User: The target is glutamyl-tRNA amidotransferase from Magnetococcaceae, possibly just one domain of it: MEMQSRLGEEMKKAMREKDTARLSTLRMLKAAFLNEEKSGKGELTEADGLRIVRSLIKQRVDAAKMMRDGGREESAVKEEAEIEILNDFLPPPMHADEMTALVDQAISATGAQSIKQMGAVMGWLKKNGDERADFGQLSAQVKARLN

The starting nanobody is: QVQLVESGGGLVQAGDSLRLSCAASGRTFSINNIGWFRQALGKEREFVAVITGSGRKTYYTDSVKGRFTISRDNAKNTVYLQMNSLKPEDTAVYYCARILSMAGGGISNPGEYDYWGQGTQVTVSS

Computed backbone of the complex, before any changes:
Amino acid sequence: MEMQSRLGEEMKKAMREKDTARLSTLRMLKAAFLNEEKSGKGELTEADGLRIVRSLIKQRVDAAKMMRDGGREESAVKEEAEIEILNDFLPPPMHADEMTALVDQAISATGAQSIKQMGAVMGWLKKNGDERADFGQLSAQVKARLN
Amino acid sequence: QVQLVESGGGLVQAGDSLRLSCAASGRTFSINNIGWFRQALGKEREFVAVITGSGRKTYYTDSVKGRFTISRDNAKNTVYLQMNSLKPEDTAVYYCARILSMAGGGISNPGEYDYWGQGTQVTVSS
């Protein structure tokens, strides 16, 4: 997987620069990839890597919010710092126009006219969509369009 | 508590340069993705640029590519927007804002940003 090769290069760079916080986060990401390979039936795909990165980010977003809500702002800052390192492994974000176009394509390709056909639209997006947009965001936009 | 404060706005002539600053206050605000938005009179707020907390990745709306540069100095907890070759069309109130997760794919959507500055006016006369 190309992301694992990139991770290895970034870890070497972090070691040379003595960036211990960055190296710690990258080691955690490497461990998450290794654990997934042990649980799975083979080598990770790029899609698997993105799913793992997104999951690690979401966990930290939720934790940081809880920490700030509880007045533990210094702890939240540490979680947010890890998010920043993980964000670097994501593909370029979709522009709003690109996401609208993708949803339009899915609705057009399936012929969907109502929320009852949402399963067909989401099925198309799963098969033909863009990895830069997660399934929850696509679902929300499709719901808004099919009303 | 996270607080963002913009500065560096003003009145300039077309072709001039201007540097905006976005300073984060408080001990608990550091390394985050910071974006710039602008709002011209009578128009909706639009995305200009974003920089990741590490400073490793930057993204720009097409109309400012090659003219604007977003950068950061994490020691000063400050993000900069260097605006070169300014045009009257760049006249707007400029806001900085934080977006925590880049995984959402909506960097141009103001609703994805959780903290906002008060804005600084940039006016470019012809």

Where does it sit?

Expert: Every structure and every effect on binding described here is computed rather than measured. Numbering runs sequentially along each chain, not by an antibody scheme.

The nanobody's CDR3 lies across a helical surface containing target V61, E80, I83 and N87, and reaches target P93 and Q137. Its CDR2 meets the target's acidic E84 and D88 and the loop that follows. Each round starts from the parent, the best design so far.

User: What does N32K+G104S do to the nanobody?

Expert: It ranks far lower than the parent. Binder N32 only grazes target E80 and E84, while binder G104 makes a backbone hydrogen bond to target Q137. Serine may restrict a backbone shape that glycine allows, but the variant cannot be placed reliably, so its contacts are unknown.

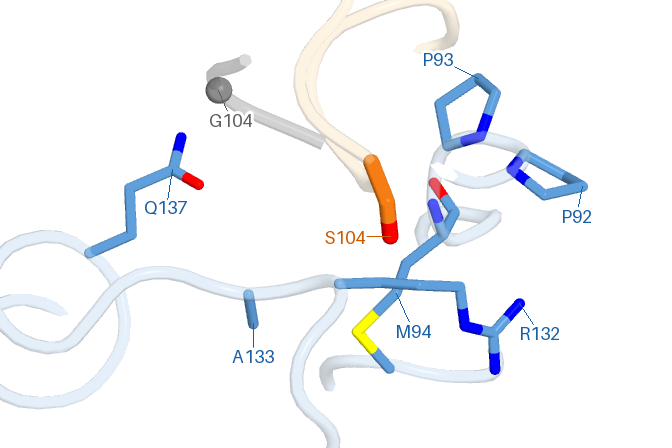
G104S is overlaid on the parent's pose near target P93, M94 and Q137, with the old side chain gray, the new one orange and target residues blue. In every panel, a dashed line is a polar contact in that particular model; the text goes by what most predictions agree on, which may be fewer bonds.

User: And N32Y+R56S?

Expert: The modelled interaction gets weaker. Binder R56 forms a salt bridge with target D88, though it also sits near the target's positive K13 and R22. Serine would remove both attraction and repulsion. With no dependable pose, its effect cannot be separated from the tyrosine's.

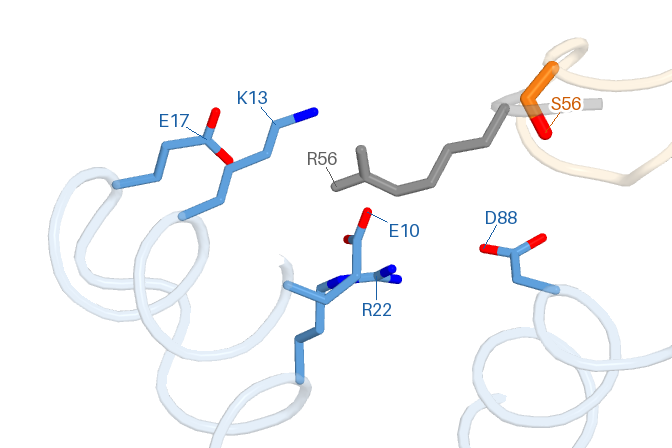
R56S is shown with target K13, R22 and D88.

User: How does G53D+G104D fare?

Expert: The modelled interface deteriorates sharply. Both binder glycines make backbone hydrogen bonds, G53 to target E84 and G104 to target Q137. The new arrangement is uncertain, but aspartate reduces flexibility at both positions and may be repelled by target E84.

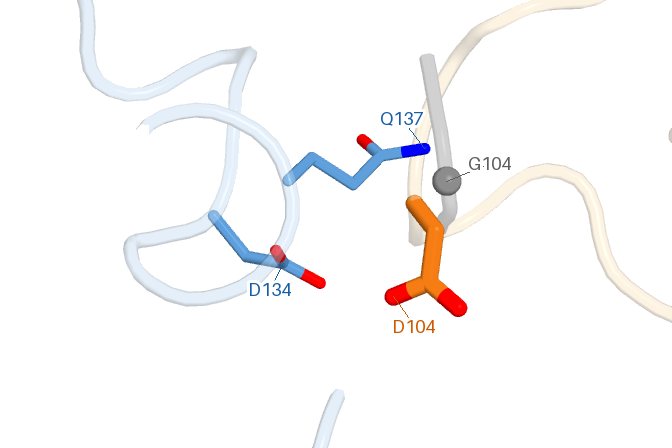
G104D is superimposed on the parent's pose beside target D134 and Q137.

User: What about L100Q+G105D?

Expert: This pair is predicted to diminish binding greatly. Binder L100 rests against target V61, E80 and I83, whereas binder G105 only brushes the area around target M94 and M99. No reliable pose emerges, but polar glutamine plausibly suits that largely hydrophobic patch less well than leucine.

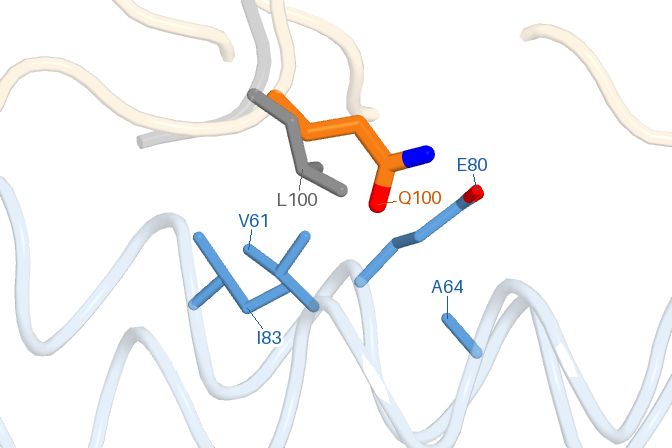
L100Q appears among target V61, E80 and I83.

User: What happens with G53D+Y59R?

Expert: It ranks much lower. Binder Y59 lies against target P92 and P93, a favorable pairing of aromatic and proline rings. Arginine may lose that fit, and the aspartate again lands near an acidic surface. Both are inferences, since the variant's placement is unresolved.

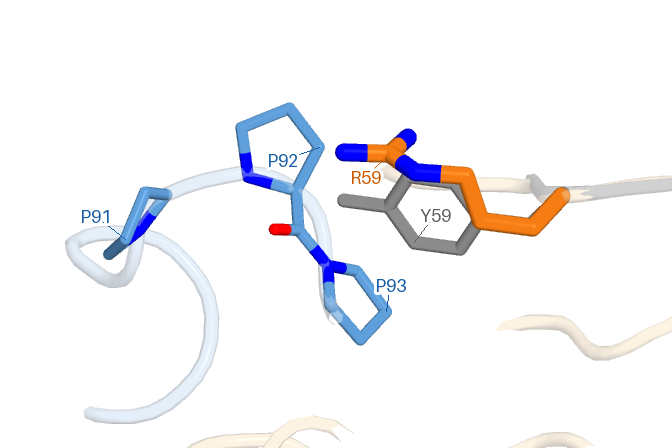
Y59R is laid onto the parent's pose next to target P91, P92 and P93.

User: And T52N+Y59G?

Expert: The modelled interface deteriorates. Binder T52 has only marginal contact with target E84 and D88. Glycine at binder position 59 removes the ring that covers the target prolines, a likely cost, though there is no trustworthy pose to confirm it.

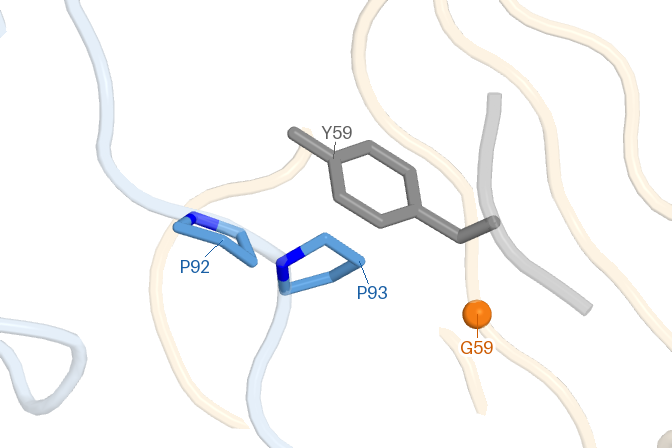
Y59G is shown beside target P92 and P93.

User: What comes of T28R+T52N?

Expert: The variant ranks lower. Binder T28, in CDR1, skims target R68, E73, E74 and V77. Arginine could pair with the glutamates or be repelled by target R68, while asparagine alters another peripheral position. The pose is uncertain, and the parent's contacts do not explain the loss.

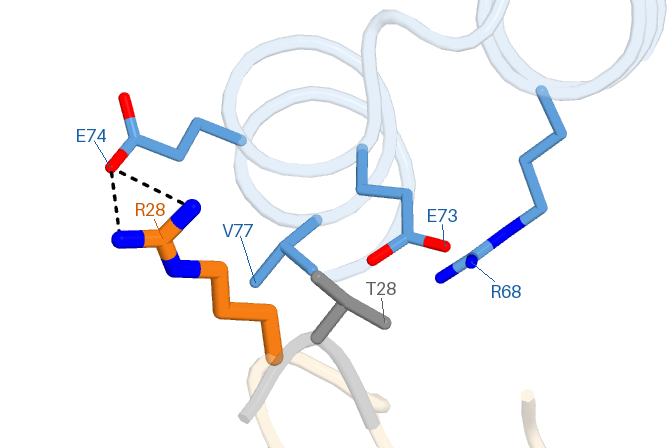
T28R is drawn with target R68, E73, E74 and V77.

User: How about G53Y+R56L?

Expert: These substitutions are predicted to diminish binding. Leucine cannot keep binder R56's salt bridge to target D88, and tyrosine adds bulk where the binder backbone approaches target E84. Either could matter, but the new contacts cannot be established.

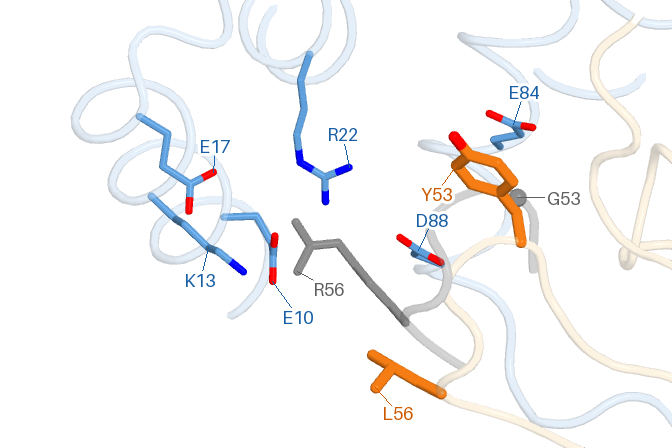
R56L and G53Y appear with target R22, E84 and D88.

User: What does N33T+L100D give?

Expert: A much weaker modelled interaction. Binder N33 only lightly meets target E84 and N87. Aspartate at binder position 100 would put a negative charge against target V61 and I83 and beside target E80. That seems the likelier problem, although no pose is well supported.

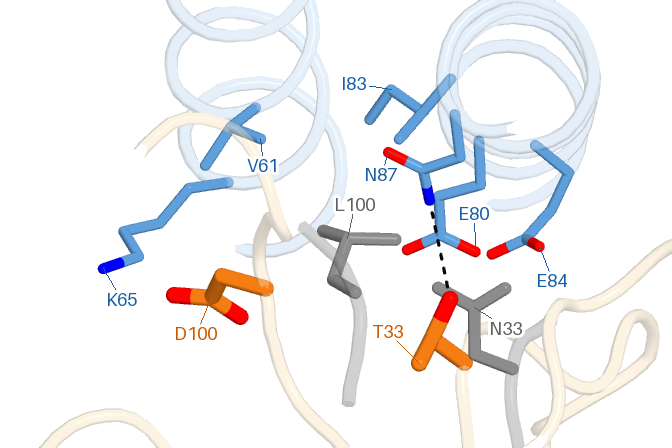
L100D and N33T are shown with target V61, E80, I83, E84 and N87.

User: And R56Q+L100N?

Expert: The modelled interface deteriorates severely. Glutamine lacks the charge that pairs with target D88, and asparagine offers little hydrophobic surface to target V61 and I83. The variant has no settled placement, so these losses are inferred from the parent.

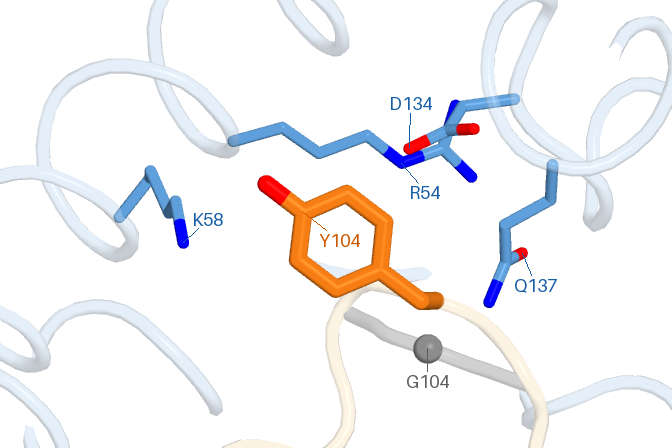
For comparison with the parent's glycine, G104Y is drawn near target R54, K58, D134 and Q137.

User: What about N32A+G104Y?

Expert: It ranks lower. Alanine trims a binder side chain with little contact, and tyrosine replaces the glycine bonded to target Q137. The pose is again unclear. The pairs containing serine or aspartate at binder position 104 fare worse still, so bulk there cannot alone explain the pattern.

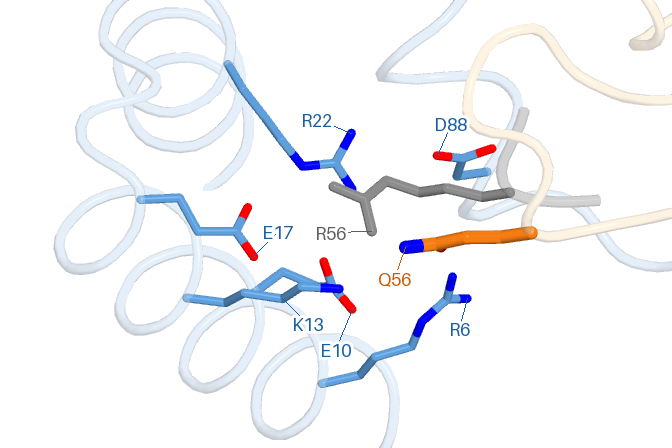
R56Q is shown with target K13, R22 and D88.

User: How does S54Y+L100H do?

Expert: It is predicted to diminish binding steeply, so the starting design remains the parent. Binder S54 hydrogen-bonds to target D88, a bond the much longer tyrosine is unlikely to reproduce. No reliable pose is available, but histidine, like the other replacements for binder L100, is more polar than leucine.

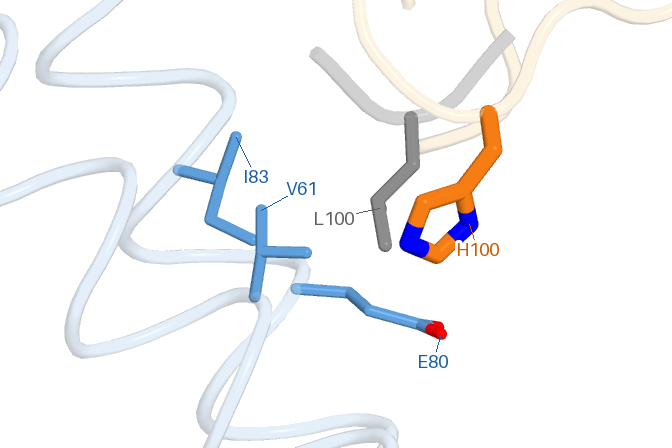
L100H is drawn against target V61, E80 and I83.

User: What happens with M102L+S108Y?

Expert: The modelled interface improves greatly, and this becomes the parent. Binder L102 keeps methionine's packing and backbone hydrogen bond with target N87. Binder S108 hardly reaches target H95 and A96, whereas Y108 lies against target M94, H95 and A96 and hydrogen-bonds to the M94 backbone. Tyrosine's broad ring and hydroxyl plausibly explain the gain, though neither substitution is tested alone.

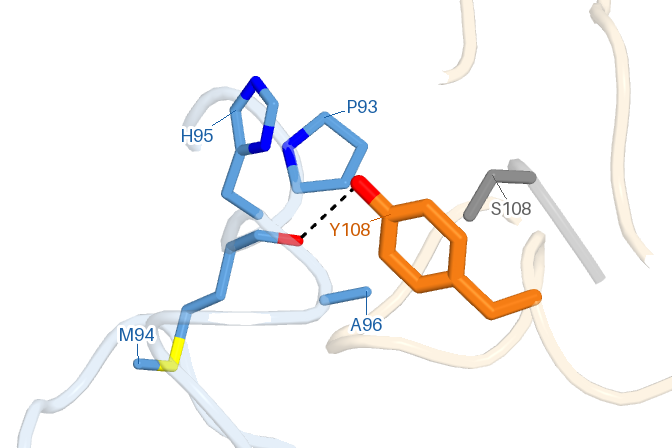
S108Y appears beside target P93, M94, H95 and A96.

User: And N33Y+A103Y?

Expert: It ranks far below the new parent and is not kept. Binder Y33 turns a glancing contact into packing with target E84 and N87, plus a hydrogen bond to N87. Binder Y103 retains alanine's contact with target R54 and adds target D134, and the binder G105 backbone gains a bond to target Q137. However, binder L102 loses both its packing and its backbone bond with target N87. The added rings may displace a contact worth more than those they create.

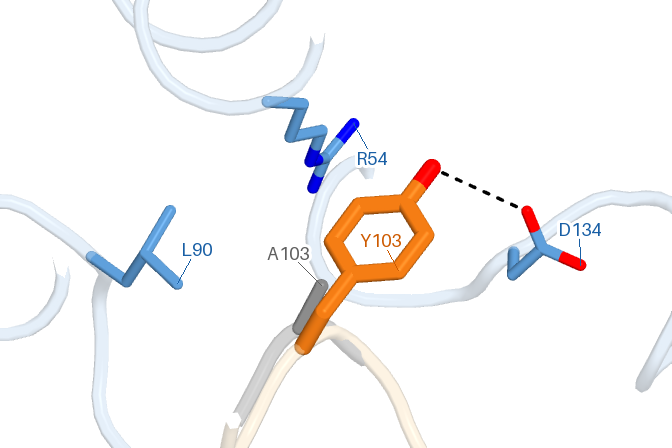
A103Y is shown with target R54, L90 and D134.

User: What about N32Q+G105N?

Expert: The modelled interaction gets stronger, and both substitutions are kept. Binder N32 only grazes target E80, but the longer Q32 packs against it and hydrogen-bonds to its backbone. Where binder G105 makes little contact, N105 settles against target M94, A96 and M99 and bonds through its backbone to target Q137.

New backbone hydrogen bonds also link binder A103 to target Q137 and binder G104 to target M94. Meanwhile, binder G53 loses its bond to target E84, and binder R56 is no longer close to target R22. This suggests a shift toward CDR3, with neither substitution's share isolated.

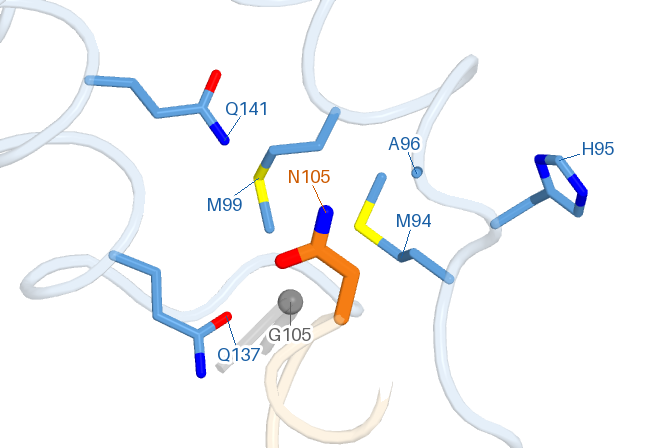
G105N is drawn among target M94, A96, M99 and Q137.

User: Which design ranks highest overall?

Expert: The one carrying N32Q+M102L+G105N+S108Y: QVQLVESGGGLVQAGDSLRLSCAASGRTFSIQNIGWFRQALGKEREFVAVITGSGRKTYYTDSVKGRFTISRDNAKNTVYLQMNSLKPEDTAVYYCARILSLAGNGIYNPGEYDYWGQGTQVTVSS

It ranks far higher than the start, and its predicted interface is moderately confident.

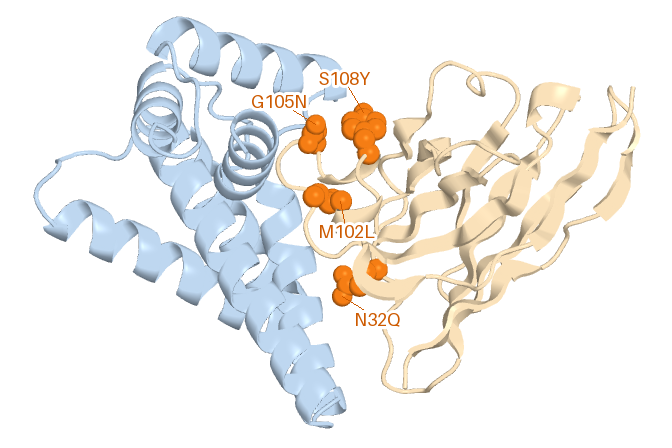
The whole final complex shows the target in pale blue, the binder in pale orange and the side chains that differ from the start as orange spheres.

User: What does this target want from a binder?

Expert: The predictions favor an interface carried mainly by CDR3. On the helical surface, that means hydrophobic binder L100 against target V61 and I83, with the backbones of binder L100 and L102 bonded to target N87. Target E80 takes a salt bridge from binder R98 and a hydrogen bond from binder Q32.

Along target P93 to M99, they favor close packing: binder Y59 and I107 on target P93, binder N105 against target M94, A96 and M99, and aromatic binder Y108, which in the final design rests on target H95. Glycine at binder position 104 bonds backbone to backbone with target M94.

They disfavor polar or charged replacements for binder L100, tyrosines at binder positions 33 and 103 together, and the tested pairs that replace binder G53, R56, Y59 or G104. Because every round changes two residues, each single-position preference remains an inference.